# Mutations in a minibinder against a MOSC domain-containing protein

Target, a MOSC domain-containing protein from Verrucomicrobiota: MRPGGFASTLPRVAAHPENQSRGRVASLHLHPPVAGEPMLPADSIAVETDAGIVGNTRYWQRQSRSTNQPNQRQVTLIEREQIAEHASALGLPDIAAGRVRSNIETEGIDLVPLAGRDVRVGGAVLHIAAPRDPCHKMDKIAPGLRERMTNDKQGVLAVVVQSGTIKNGDAIQPIN

Starting minibinder, 75 residues: SVEELQAQVEFHGLRVQNFARALAHARAYLAKPIGEGKEELRERTQQLVRDLERLKRKFERSLARFQQALREAQQ

Modelled complex:
Amino acid sequence: MRPGGFASTLPRVAAHPENQSRGRVASLHLHPPVAGEPMLPADSIAVETDAGIVGNTRYWQRQSRSTNQPNQRQVTLIEREQIAEHASALGLPDIAAGRVRSNIETEGIDLVPLAGRDVRVGGAVLHIAAPRDPCHKMDKIAPGLRERMTNDKQGVLAVVVQSGTIKNGDAIQPIN
Amino acid sequence: SVEELQAQVEFHGLRVQNFARALAHARAYLAKPIGEGKEELRERTQQLVRDLERLKRKFERSLARFQQALREAQQ
Repeated sequence: MRPGGFASTLPRVAAHPENQSRGRVASLHLHPPVAGEPMLPADSIAVETDAGIVGNTRYWQRQSRSTNQPNQRQVTLIEREQIAEHASALGLPDIAAGRVRSNIETEGIDLVPLAGRDVRVGGAVLHIAAPRDPCHKMDKIAPGLRERMTNDKQGVLAVVVQSGTIKNGDAIQPIN
Repeated sequence: SVEELQAQVEFHGLRVQNFARALAHARAYLAKPIGEGKEELRERTQQLVRDLERLKRKFERSLARFQQALREAQQ
């Protein structure tokens, strides 16, 4: 039997970033300023603490209406592996980059287990706030997509905790 | 330091670029004929263009100040 207080008496062993799952930025997308238009691809984005992605007009510098604090949905991320799994299950050849309306599409990292942790993404640090609830617009892409995205299968929401530049191909890794 | 100023110039440059892209997108939308039932969206987009023009100019001035600081640090 291991007592609950045993962990507080052990020194923390330093974890090197290379010993954890490491991902990459596969593509970057901004929300269009005009509602209803397709996402805008980008090669690089600037993210700002407590404000989100600069130029992501409808979501930049937003505050939560219920708490009057910075919005917890400043940046959205989804694994391309999940997108590919959804496409395959629905009989589609693919779902094009940006169609699922996430800001960052990633490769090589599982995002949902990182909820509550800080993650370095290129020159910035993001806090993964929560899994993203399915967006109603997903059924416009394919019937049944929204349902498949239930149970934490539409990626994650994040907030910016250290400003910086994020570029296509940048490394993604947890930092705590 | 010069490295810190270089990073600031890059960050503020991307900021200007992203507002310029948003402005170009909004202007392209307004150049199209008005769709049926889209009058309110068109009005909001016209206001958005004015707001983006103001913000872009503000951020262009900020970028210019960082660019000048970098030039001075490299002397």

The target site combined strand residues (S44 to E48, G164, T165, K167) with loops bearing P33, V34, L40, V54 and W60. Binder helix 1 lay across it, supported by helix 2. All structures and binding effects described here were computed, and however reasonable they seem, none was measured. Each design was made from, and compared with, the incumbent, the best binder up to that point.

## R15W and H25L

On helix 1, R15 touched target V54, and H25 lay against target P33, V34, E37 and L40. Mutating both made the modelled interaction far weaker. No reliable binding pose emerged, and neither mutation could be blamed individually.

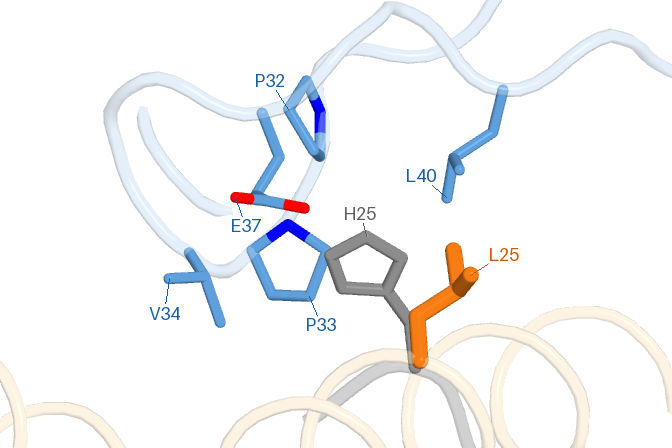
H25L overlaid on the earlier pose, with the old side chain gray, the new one orange and target P33, V34, E37 and L40 blue. Dashes in these pictures mark polar contacts in a single prediction; the text goes by what most predictions agree on, which may be fewer bonds.

## F11S

F11, on helix 1, rested on target strand residues A46, V47 and G164. Serine was predicted to be strongly deleterious. The binder could not be placed with confidence, suggesting that a small polar group could not replace the ring as a hydrophobic anchor.

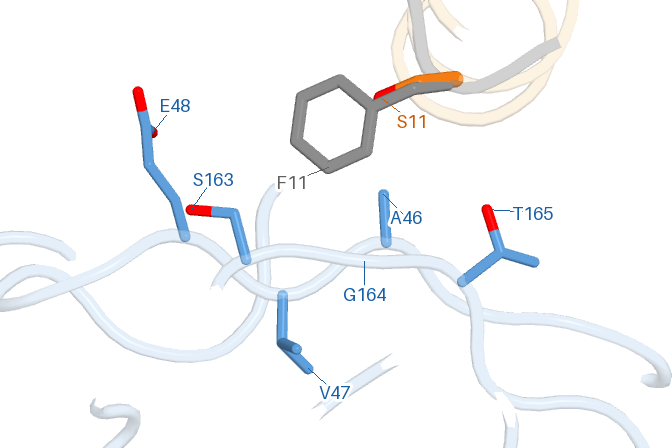
F11S overlaid on the earlier pose, near target A46, V47 and G164.

## L41M

L41, on helix 2, contacted target V34. With methionine, predicted binding was essentially unchanged, and the starting design remained the incumbent. M41 also met V34, plausibly an equivalent hydrophobic contact, while binder N18 lost its hydrogen bond to the backbone of target V54.

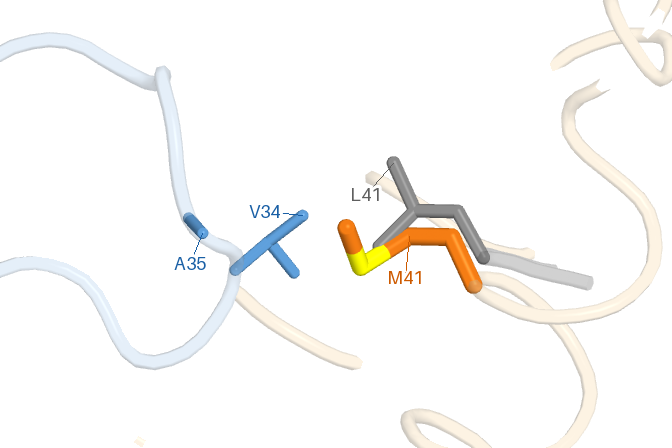
L41M beside target V34 and A35.

## R15A

R15 placed a long, charged side chain against target V54. Alanine made the modelled interaction much stronger, and this design became the incumbent. A15 still touched V54, binder F11 added target E48 and T165, and binder L55 reached target W60, although the N18 hydrogen bond was lost. A methyl group probably suited the nonpolar valine better and let neighbouring side chains settle.

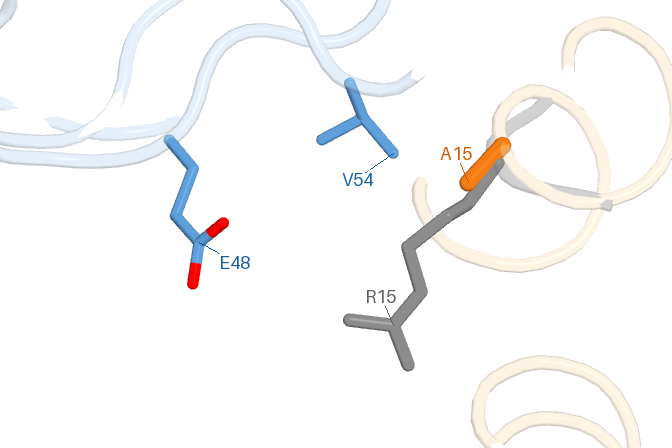
R15A beside target E48 and V54.

## F19Y and H25F

In the incumbent, helix 1 residue F19 touched target V54, G55 and W60, while H25 met target P33, V34 and E37. The pair was predicted to be deleterious and was dropped. F25 added target P32 and L40, but binder Y19 and F59 both lost W60, and binder N18 lost target L30. Extra bulk at either position may have disturbed the fit.

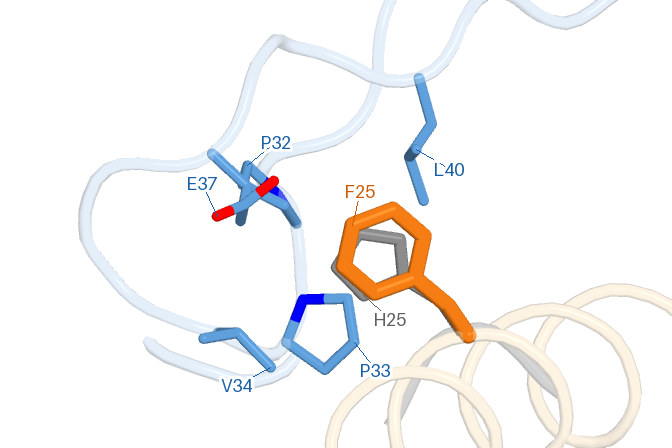
H25F among target P32, P33, V34, E37 and L40.

## H25V

Here H25 alone was replaced, removing its ring from target P33, V34 and E37. The prediction was neutral, so the incumbent stayed. V25 touched target P33 and L40, and binder N18 regained its bond to target V54, suggesting that the histidine contacts were replaceable.

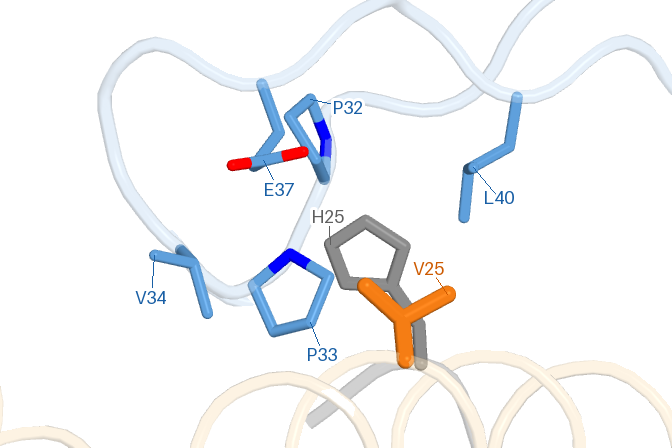
H25V facing target P33, V34, E37 and L40.

## H25Y

Tyrosine put a larger ring where H25 met the same target loop. The modelled interaction weakened, and histidine was retained. Y25 touched target P33 and L40, just as valine had, so the contacts did not explain the difference; size may have mattered.

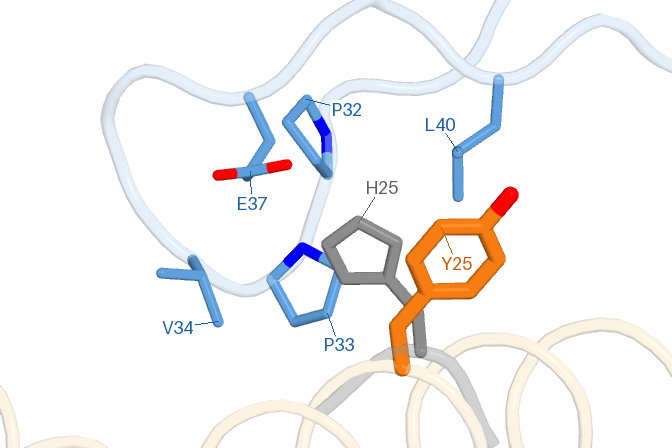
H25Y near target P33, V34, E37 and L40.

## F11P and A26L

F11 now contacted target A46, V47, E48, V54, G164 and T165, and A26, further along helix 1, touched target P33. Together these mutations were predicted to be highly deleterious. No dependable pose was obtained. Proline removes the aromatic ring and tends to break helices, a likely cause, though a contribution from A26L could not be excluded.

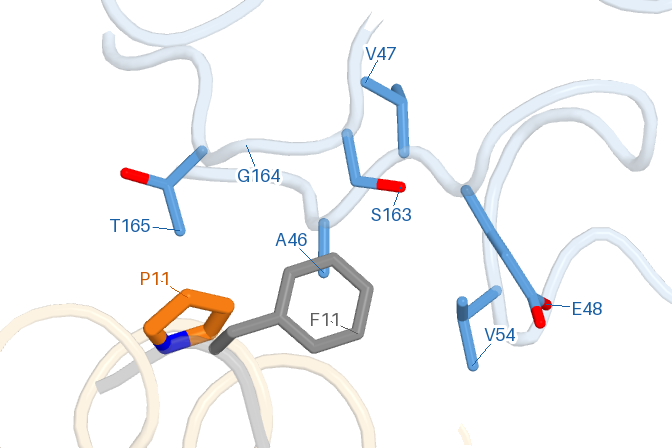
F11P overlaid on the earlier pose, near target A46, V47, E48 and G164.

## L14T

L14, on helix 1, lay against target S44 and T165. Threonine gave a far stronger modelled interaction and joined R15A in the incumbent. T14 kept both contacts, added target I45 and A46, and formed a hydrogen bond with S44. New hydrogen bonds also linked the binder F11 backbone to target T165 and binder N18 to the S44 backbone, though F11 and binder L41 lost some packing. The smaller, polar side chain apparently suited these strands and their available hydrogen-bonding groups.

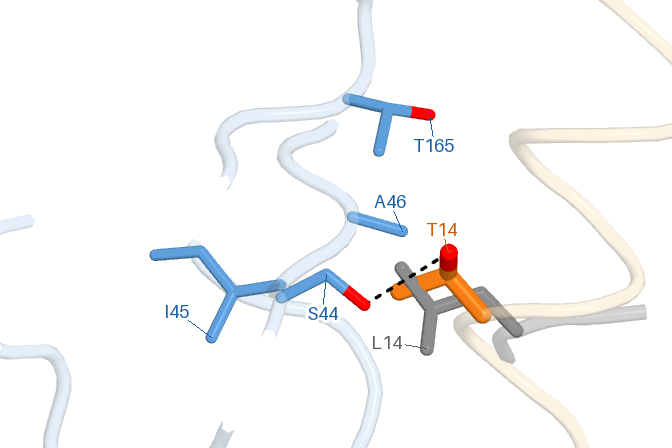
L14T against target S44, I45, A46 and T165.

## A22G and Y29L

On helix 1, A22 touched target P33 and Y29 touched target V34. Changing both had little predicted effect, and neither was kept. G22 only grazed the target, whereas L29 met target V34 and E37 and binder L52 reached P33. Gains may have offset losses.

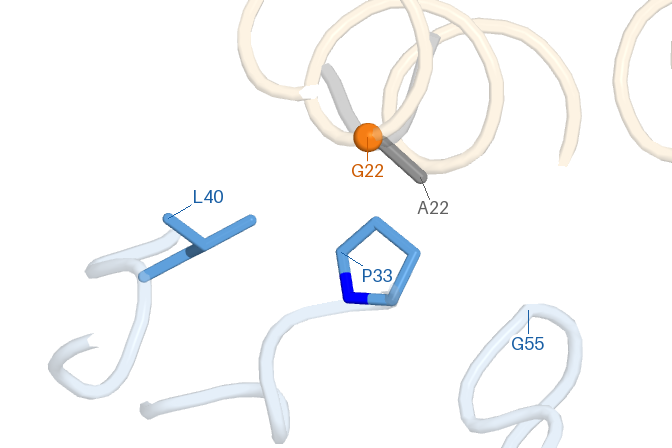
A22G near target P33, L40 and G55.

## Y29F

This mutation removed the hydroxyl from Y29, which leaned on target V34. It was predicted to be neutral and was not retained. F29 preserved the contact, implying that the hydroxyl contributed little.

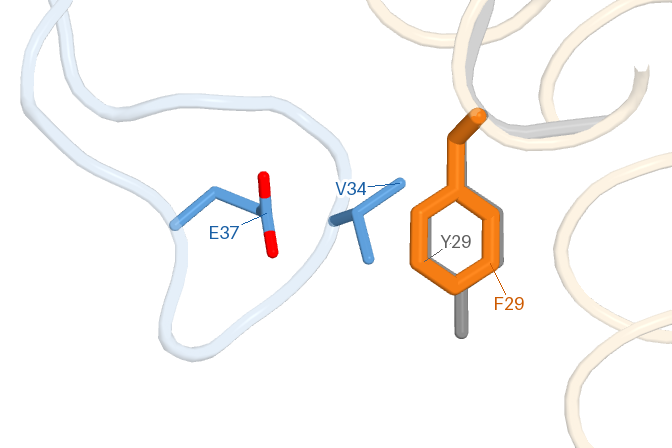
Y29F beside target V34 and E37.

## T45Y

T45, on helix 2, scarcely reached target V34. Tyrosine left the modelled interaction about as strong, and the incumbent stood. Y45 packed against V34 and binder Y29 gained target E37, but these contacts were perhaps too peripheral to matter.

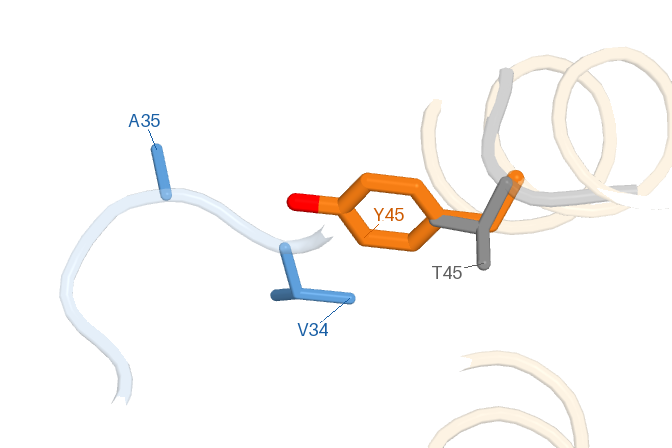
T45Y beside target V34 and A35.

## R21I and F59N

R21, on helix 1, touched target L40 and hydrogen-bonded to the backbone of target P41; F59, on helix 2, met target V54 and W60. The combination was computed to be neutral and was not carried forward. I21 contacted target L30, L40 and A42, while N59 had no consistent partner. Binder F11 and T14 lost their hydrogen bonds, and binder N18 gained one to the backbone of target A46. Opposing effects may have cancelled.

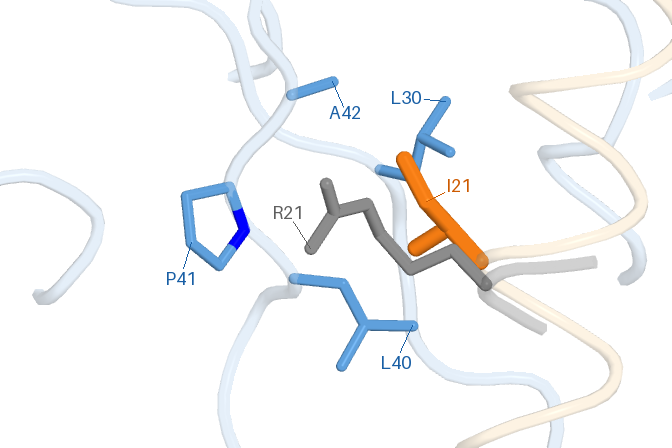
R21I among target L30, L40, P41 and A42.

## F19L and L48A

F19 lay against target V54, G55 and W60, and L48, on helix 2, against target P33. Shrinking both was predicted to be beneficial, giving a new incumbent. L19 kept only V54, and A48 hardly reached P33. However, binder A26 gained P33 and binder L41 gained target V34 and A35, while the F11 backbone hydrogen bond disappeared. Reduced bulk may have seated the helices better against the loop, but neither mutation was tested alone.

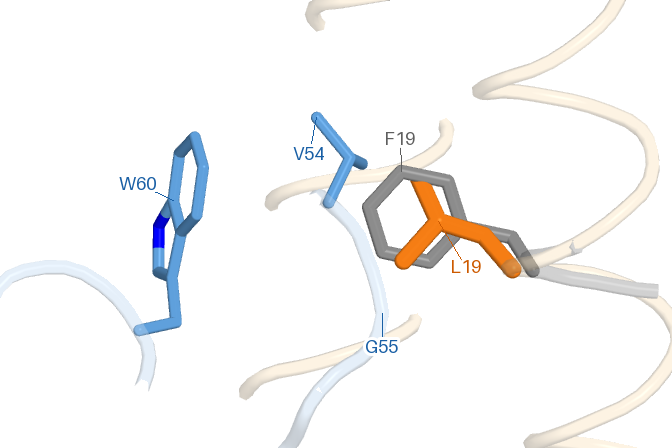
F19L near target V54, G55 and W60.

## H25A

H25 contacted target P33, V34, E37 and L40 in the incumbent. Truncation to alanine barely altered predicted binding and was not adopted. A25 kept P33 and L40, while binder L52 lost P33. As with valine, the ring appeared dispensable.

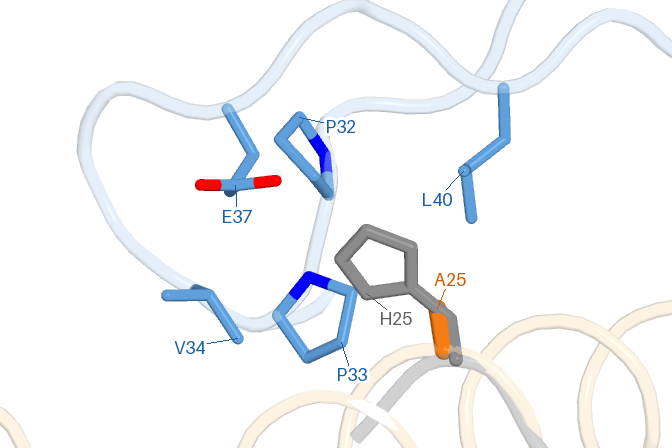
H25A facing target P33, V34, E37 and L40.

## L14T, R15A, F19L and L48A combined

The best design carried these four mutations. Its interface was confidently predicted, and its modelled interaction was far stronger than that of the starting binder.

Final sequence: SVEELQAQVEFHGTAVQNLARALAHARAYLAKPIGEGKEELRERTQQAVRDLERLKRKFERSLARFQQALREAQQ

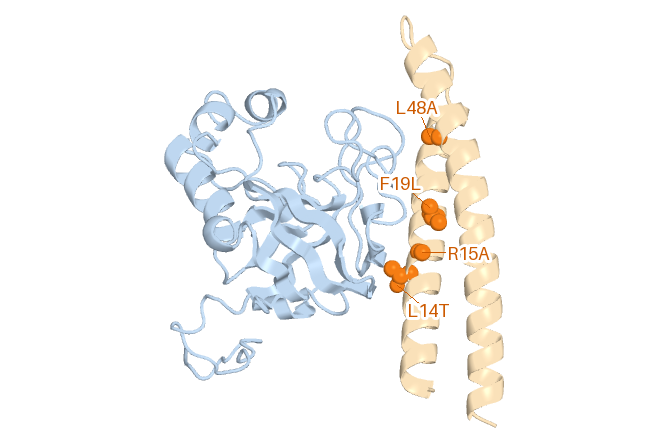
The final complex, with the target pale blue, the binder pale orange and the mutated side chains as orange spheres.

Against this target, the predictions favor an interface carried by binder helix 1: phenylalanine at 11 over target A46, V47 and G164, a small hydrogen-bonding threonine at 14 beside target S44, and alanine at 15 against target V54. They also favor leucine at 19 paired with alanine at 48. Binder E10, salt-bridged to target K167, and binder N18, bonded to the S44 backbone, were never varied, so their importance is unknown.

Binder positions 29, 41 and 45 tolerated the substitutions tried, and 25 accepted histidine, valine or alanine. The predictions argue against removing the ring at 11, keeping leucine at 14 or arginine at 15, and placing tyrosine at 25.